Biochemist: The target is the LPS-assembly lipoprotein from Pseudomonadota: MSSSDKTFPRRGCPPTPSLPHTGGRAALSRRAVLLAPLALAACGFTPAYAPGGAATALLGTVRAQDPTDKNGFDLVERLEERLGRPENHRYDLAYTITTEAVGVGITTENDITRYNLKGVIDYTLSDRATGERLAGGRVQSFTAYSATGSTVAGLAAEEDAAYRLMRILADQITARLIAVSPSLP

The starting minibinder is: GRVIFRMPRRNLREILDFLREKLGLRDIRVIREGPDVAEIEVDVDEEWLIRLIRRIIRRKAAQ

Predicted structure:
């Protein structure tokens, strides 16, 4: 129980009812209008609510563990595209990648013609200085590919599916990290 | 093919350890060890691996 009181309450300020138009706001003079933008900025309402802007607080702060295979390489490349290349990072991101090809298309001759490449990543975000676990989770997704054609074409299709899958999973991790970023030290 | 990588001399040992131990690359030759810059030669064909080695060098240099 006490170990679970480490919470990440949503720190967002988005649902501020003060934005609409009521009360003194409805009678807003030009002076009141000038004050409203200041209040919105103080509440964290920023033009950066768009996905690209929402990563600004994490930009350059996350160092993913060095990859040792192609899936890891592709994952880390995408993470750095979204979160920036770390120079003096504050957080370490560890991950474990698991993939599995699952047949989903069968001909009348019982030949598998299509696969879903399933991917699962367990990740943890830690404080660089202390090693304390700050956040973590599991993300999963699938990409489809065709198993028809030559052996060479099938290998290339699976490699392309893995590449696309790593980018999807990296984007999911990025979204999870952005969501918890207000509660990070 | 044989690819040459340059790095700060201070990072040479750490980079060699990573390439040998984590990436399993065994055909690595140190071809220059200057006071500030070192060069290694690695027999590597796959482009993603060449790019990974460059990334590792860049990351170590930025620390």
């Amino acid at each position: 129980m006490s170990s679970s009181d480490k919470t990440f309450p949503r720190r967002g300020c988005p649902p501020t009812p003060s934005l609409p138009h009521t009360g003194g706001r409805a009678a807003l003079s030009r002076r009141a209008v000038l004050l409203a933008p200041l209040a919105l900025a103080a509440c964290g309402f920023t033009p950066a609510y768009a996905p690209g802007g929402a990563a600004t607080a994490l930009l350059g702060t996350v160092r993913a563990q060095d990859p040792t295979d192609k899936n890891g390489f592709d994952l880390v490349e995408r993470l750095e595209e979204r979160l920036g290349r770390p120079e003096n990072h504050r957080y370490d991101l560890a991950y474990t990648i698991t993939t599995e090809a699952v047949g989903v298309g069968i001909t009348t001759e019982n030949d598998i013609t299509r696969y879903n490449l399933k991917g699962v990543i367990d990740y943890t975000l830690s404080d660089r200085a202390t090693g304390e676990r700050l956040a973590g989770g599991r993300v999963q997704s699938f990409t489809a590919y065709s198993a028809t054609g030559s052996t060479v074409a099938g290998l290339a299709a699976e490699e392309d599916a893995a590449y696309r899958l790593m980018r999807i999973l990296a984007d999911q991790i990025t979204a999870r990290l952005i969501a918890v970023s207000p509660s990070l030290p | 093919g044989r690819v040459i990588f340059r790095m700060p001399r201070r990072n040479l040992r750490e980079i060699l350890d990573f390439l040998r131990e984590k990436l399993g690359l065994r055909d690595i030759r140190v071809i220059r060890e200057g006071p500030d810059v070192a060069e290694i030669e690695v027999d590597v064909d796959e482009e993603w691996l060449i790019r990974l080695i460059r990334r590792i060098i860049r990351r170590k240099a930025a620390q």

Structural biologist: All structures and outcomes here are computed, not measured.

Biochemist: The binder's L52, in helix 2, rests against the target's P67 and F73. Would switching to the L52V variant improve our hit?

Structural biologist: No, it is a predicted setback, so we keep the starting design. The variant has no reliable placement on the target. In this sequence, the shorter valine may fill the space beside those rings less well.

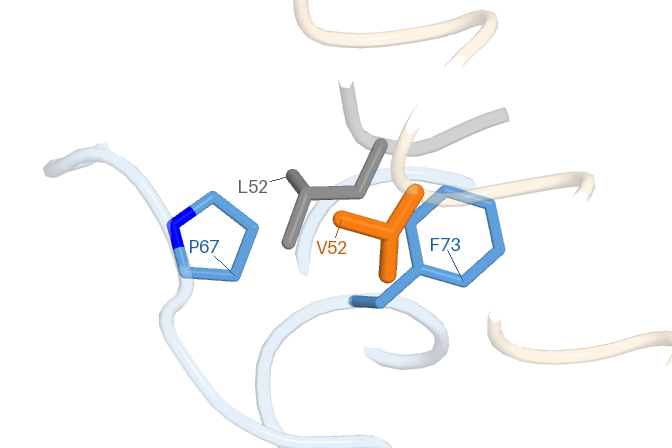
L52V is shown near the target's P67 and F73, with the old side chain gray, the new one orange and target residues blue. Dashes in these pictures mark polar contacts in a single prediction; the text goes by what most predictions agree on, which may be fewer bonds.

Biochemist: The binder's D17, in helix 1, has no stable target contact, and K60, in helix 2, only grazes the target's D66. Do D17R and K60I together disrupt association?

Structural biologist: Yes, predicted association is disrupted, and both are dropped. No clear binding mode emerges. Both changes alter charge, but the contacts don't explain the loss.

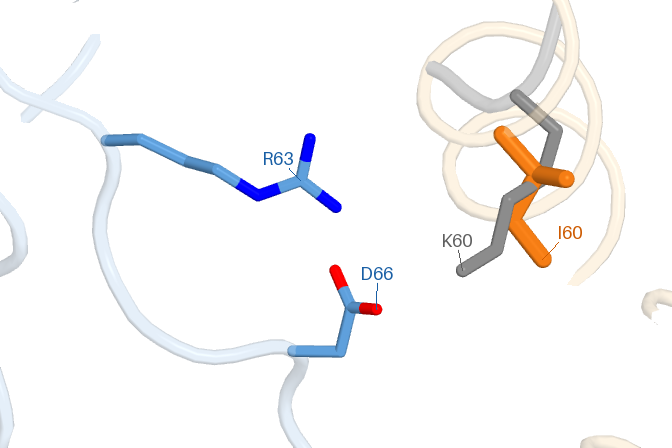
K60I is overlaid on the earlier design's pose, beside the target's R63 and D66.

Biochemist: The binder's L49, in helix 2, makes no lasting contact with the target. What would you anticipate from L49Q?

Structural biologist: An improvement in predicted binding, making this the working design. The glutamine makes no lasting contact either, so the benefit is presumably indirect, perhaps because a polar side chain suits that part of the helix.

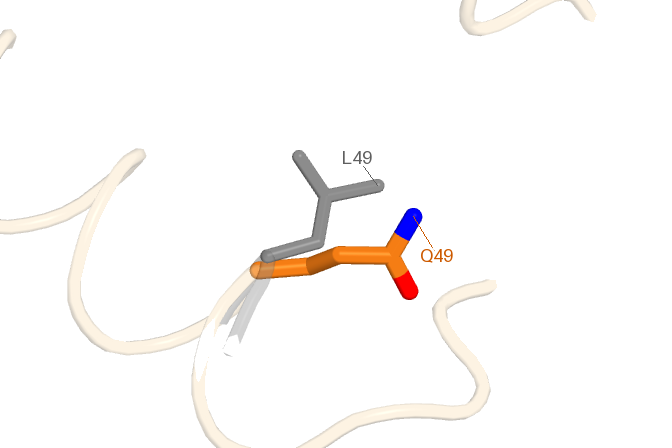
L49Q is shown with no target residue close enough to draw.

Biochemist: In binder helix 2, W48 lies against the target's D69, K70 and F73, and L52 against its P67 and F73. The binder's R59 touches the target's R63 and forms a salt bridge with its D66. Should W48R, L52F and R59K together count as a gain-of-binding variant?

Structural biologist: No, it is predicted to lose binding heavily and is set aside. Its position on the target is uncertain. Replacing tryptophan's broad ring with a charged chain could spoil the packing, but any of the three changes may contribute.

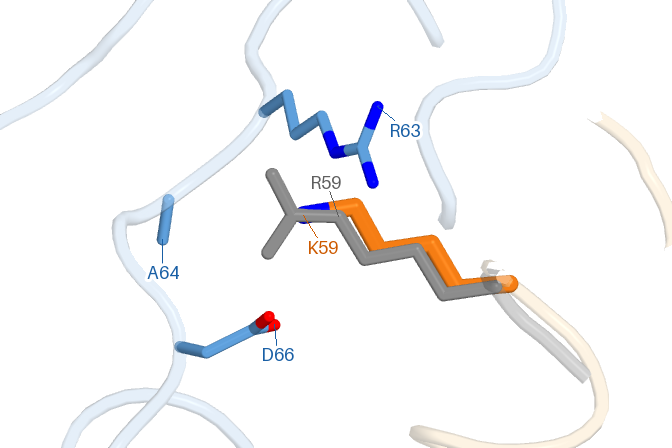
R59K is superimposed on the earlier design's pose, near the target's R63, A64 and D66.

Biochemist: Along the same helix, I56 touches the target's D66, while the binder's L52 still meets the target's P67 and F73. Suppose I say L52V with I56V would impair recognition. True?

Structural biologist: Not true; modelled recognition improves, and both join the working design. The valines keep the same partners. The binder's W48 now also reaches the target's T68, and the binder's R55 hydrogen-bonds to the target's A64 backbone. Two smaller side chains may let the helix settle closer. Since L52V alone hurt the starting design, its value seems to depend on I56V, L49Q or both.

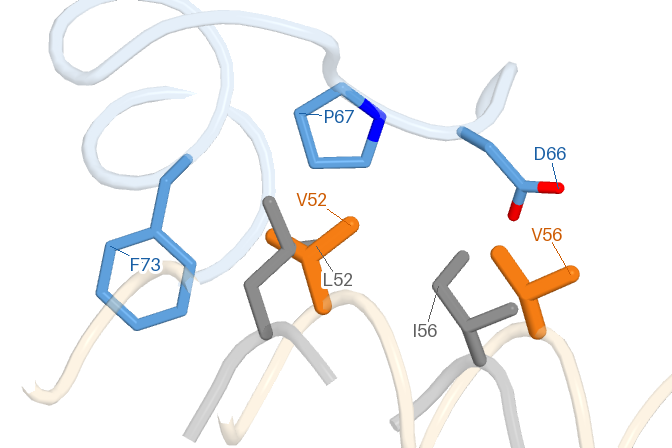
L52V and I56V are shown with the target's D66, P67 and F73.

Biochemist: F18, in binder helix 1, leans on the target's D66 and T68. Would swapping the working design for the F18T variant improve our hit?

Structural biologist: No, the prediction is a large setback, so F18 stays. The variant cannot be placed with confidence. Threonine is probably too small to cover that target loop as the aromatic ring does.

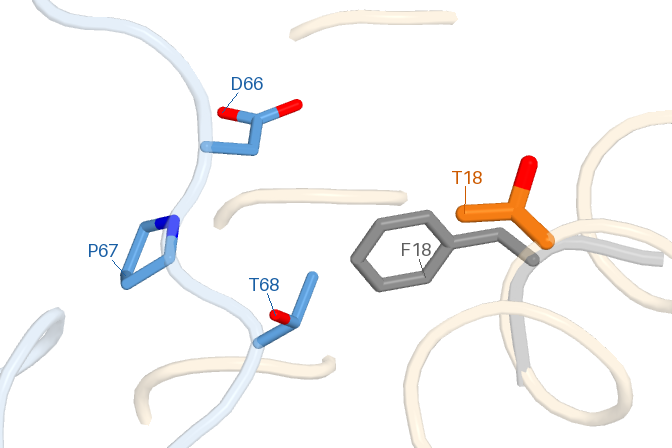
F18T is laid over the earlier design's pose, beside the target's D66, P67 and T68.

Biochemist: The binder's V52 sits against the target's P67 and F73. Does restoring leucine with V52L disrupt association?

Structural biologist: Yes, computed association is severely disrupted, and we keep valine. Leucine touches the same partners, but the binder's W48 loses the target's T68, and the binder's R55 loses its hydrogen bond to target A64 and salt bridge to target D66. The binder's R59 picks up that A64 backbone instead, apparently without compensating. Alongside V56, the smaller residue at 52 seems to let its neighbours seat better.

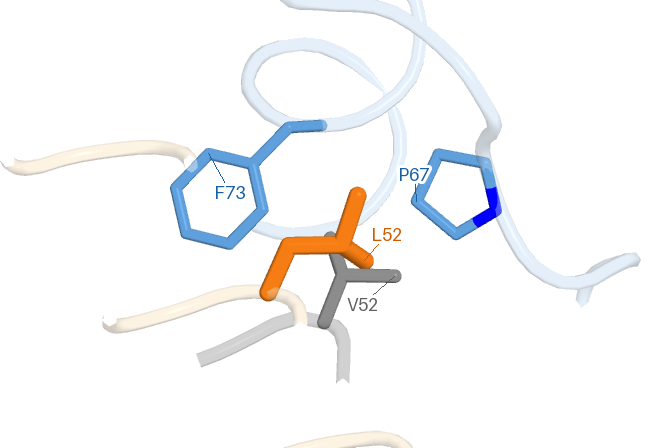
V52L is shown against the target's P67 and F73.

Biochemist: R51, in binder helix 2, contacts the target's F73 and forms a salt bridge with its E77. What would you expect from R51K?

Structural biologist: Better predicted binding, so lysine is carried forward. It keeps the F73 contact but gives up the salt bridge, while the binder's R55 gains packing against the target's P67. That bridge appears dispensable, and the slimmer lysine may fit more easily.

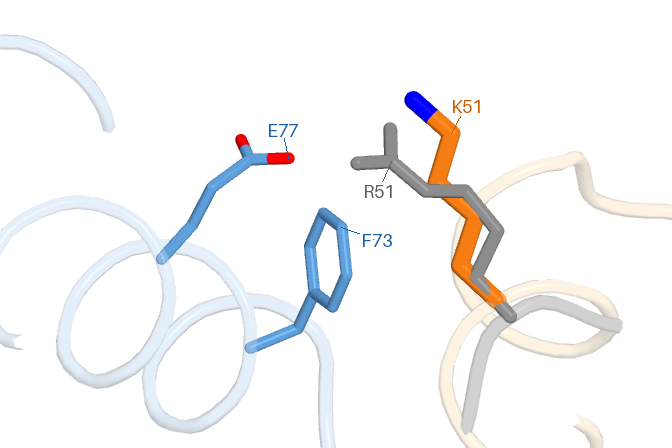
R51K is shown beside the target's F73 and E77.

Biochemist: In binder helix 1, F18 touches the target's D66 and L23 its T68. The binder's R59 meets the target's R63 and pairs with its D66. Should F18K, L23M and R59E together be considered a gain-of-binding variant?

Structural biologist: No, it loses a great deal of predicted binding, and none is kept. No dependable bound arrangement emerges. Glutamate might suit the target's R63 but repel its D66, and lysine removes an aromatic surface. Their effects can't be separated from that of L23M.

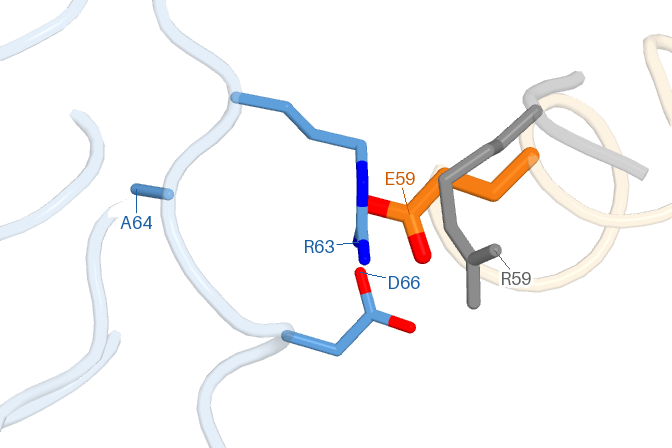
R59E is overlaid on the earlier design's pose, with the target's R63, A64 and D66.

Biochemist: Take the binder's L23 alone, resting on the target's T68. L23S would impair recognition: true?

Structural biologist: True, modelled recognition is badly impaired, so leucine remains. Where this variant would sit is unclear. Serine likely lacks the reach and nonpolar surface to pack against that threonine.

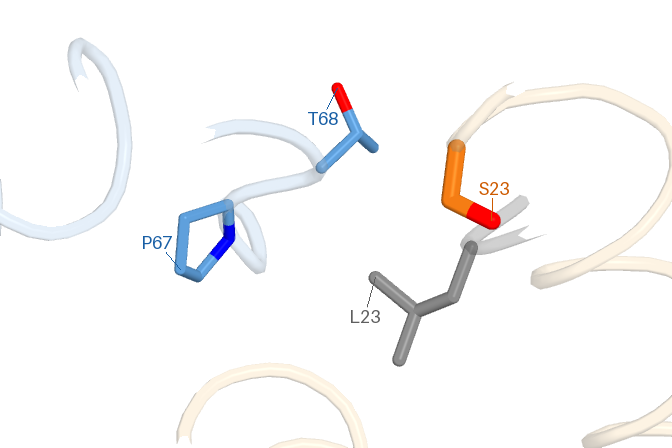
L23S is shown near the target's P67 and T68.

Biochemist: D45 lies in a binder loop with no consistent target contact. Would adopting D45E improve our hit?

Structural biologist: No, it is predicted to be a lateral change, and we stay with D45. Glutamate finds no consistent partner either, and preserving the charge probably changes little. The binder's R55 loses its packing on the target's P67 at no evident cost.

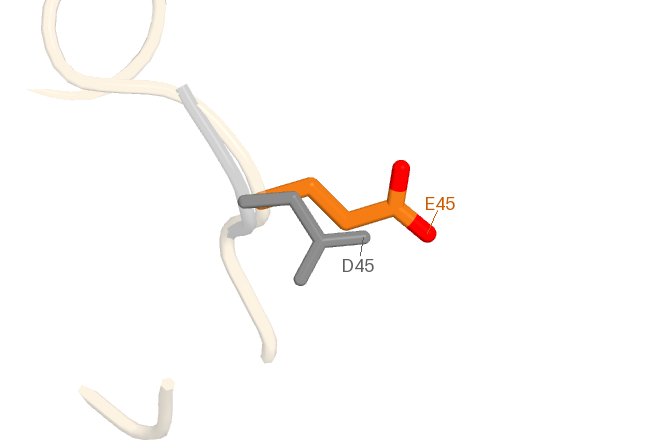
D45E is shown without target residues, as none lies close enough.

Biochemist: The binder's M7, in strand 1, and R26, in a loop, lack stable target contacts, while its K51 touches the target's F73. Do M7I, R26E and K51R together disrupt association?

Structural biologist: Yes, predicted association suffers greatly, so the working design stands. I7 and E26 gain no stable contacts, while R51 keeps the target's F73 and regains the bridge to its E77. The result fits the earlier preference for lysine, but the other changes may contribute, and the contacts don't explain so large a loss.

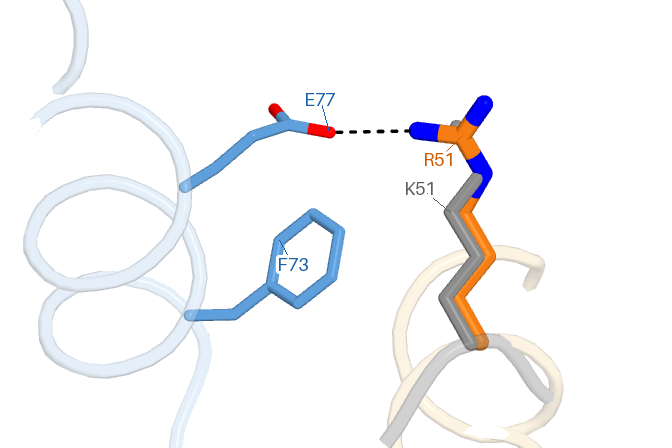
K51R is shown with the target's F73 and E77.

Biochemist: The binder's F18 lies against the target's D66. If you tried F18A, what would you anticipate?

Structural biologist: A steep decline in computed binding, so we retain phenylalanine. The variant has no convincing placement. As with threonine, a small side chain probably cannot replace the ring's packing, whether against the target or within the binder.

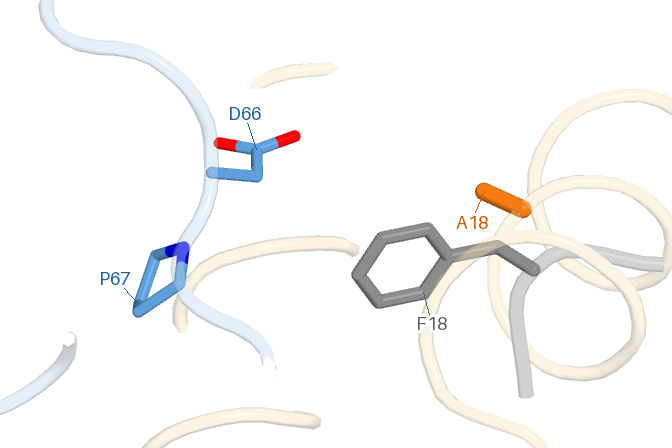
F18A is shown beside the target's D66 and P67.

Biochemist: The binder's R2 in strand 1, L19 in helix 1 and K60 in helix 2 have no persistent target contacts in the working design. Is R2Y with L19A and K60L a gain-of-binding variant?

Structural biologist: Yes, it is predicted to gain binding, and all three are carried forward. None of the new residues engages the target steadily, so contacts don't explain the gain. Reduced positive charge or altered internal packing might help, but no single change can take the credit.

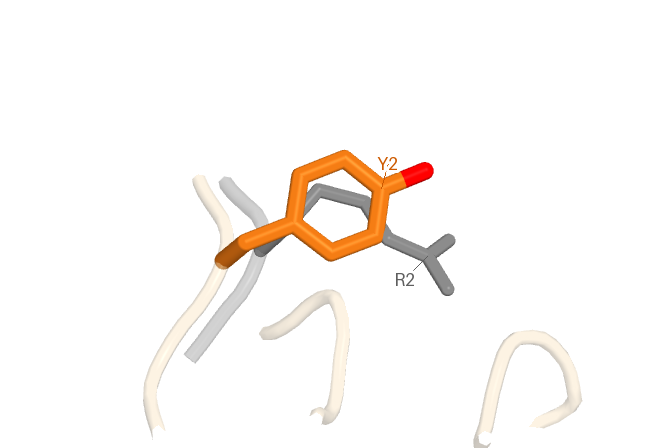
R2Y is shown with no target residue near enough to include.

Biochemist: The binder's L23 still packs against the target's T68. Is it true that L23Q would impair recognition?

Structural biologist: True, recognition is expected to weaken, and leucine stays. Glutamine hydrogen-bonds to the backbone of T68, but the binder's F18 loses contact with the target's D66. Together with the serine result, this suggests nonpolar packing serves better here than a polar group.

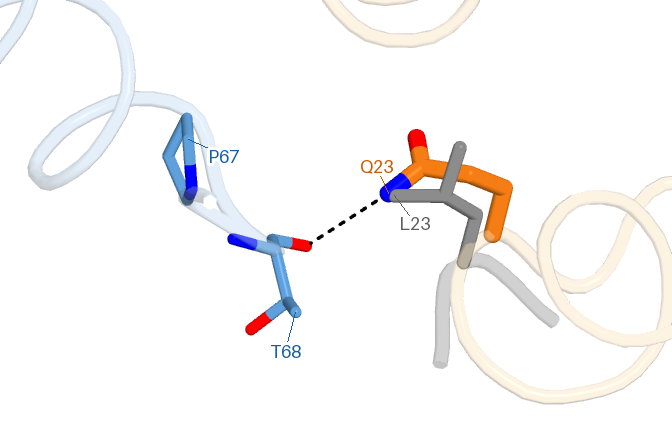
L23Q is shown next to the target's P67 and T68.

Biochemist: Which design comes out best overall?

Structural biologist: The one carrying R2Y, L19A, L49Q, R51K, L52V, I56V and K60L. Its predicted binding is far better than the starting design's, and its interface is modelled with confidence. Its sequence is: GYVIFRMPRRNLREILDFAREKLGLRDIRVIREGPDVAEIEVDVDEEWQIKVIRRVIRRLAAQ

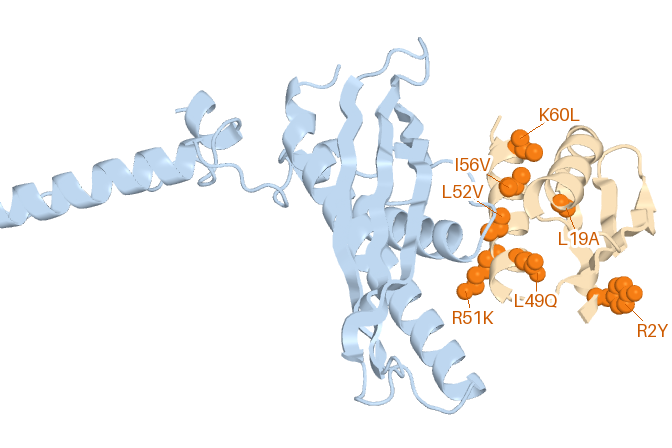
The whole final complex is shown with the target pale blue, the binder pale orange and side chains that differ from the start as orange spheres.

Biochemist: So what does this target want from a binder?

Structural biologist: The predictions favor close packing over the target's loop from D66 to D69 and the neighbouring helix around F73. On binder helix 1, that means an aromatic F18 and a nonpolar L23, with K22 also touching the target's T68. On helix 2, the broad ring of W48 spans the target's T68, D69, K70 and F73, though no variant changes it alone. Compact valines at binder positions 52 and 56 are favored together, as is lysine over arginine at 51.

Binder arginines supply the polar contacts. R55 bridges to the target's D66 and E80 and hydrogen-bonds to its A64 backbone, while R59 also pairs with the target's D66. The binder's R58 and R59 sit near like charges, the target's R85 and R63, but no variant shows that relieving this helps.

The predictions argue against small residues at binder position 18, polar ones at 23, and leucine at 52 once 56 is valine. They also caution against judging a change by one added salt bridge or hydrogen bond, or overlooking positions that make no steady contact with the target.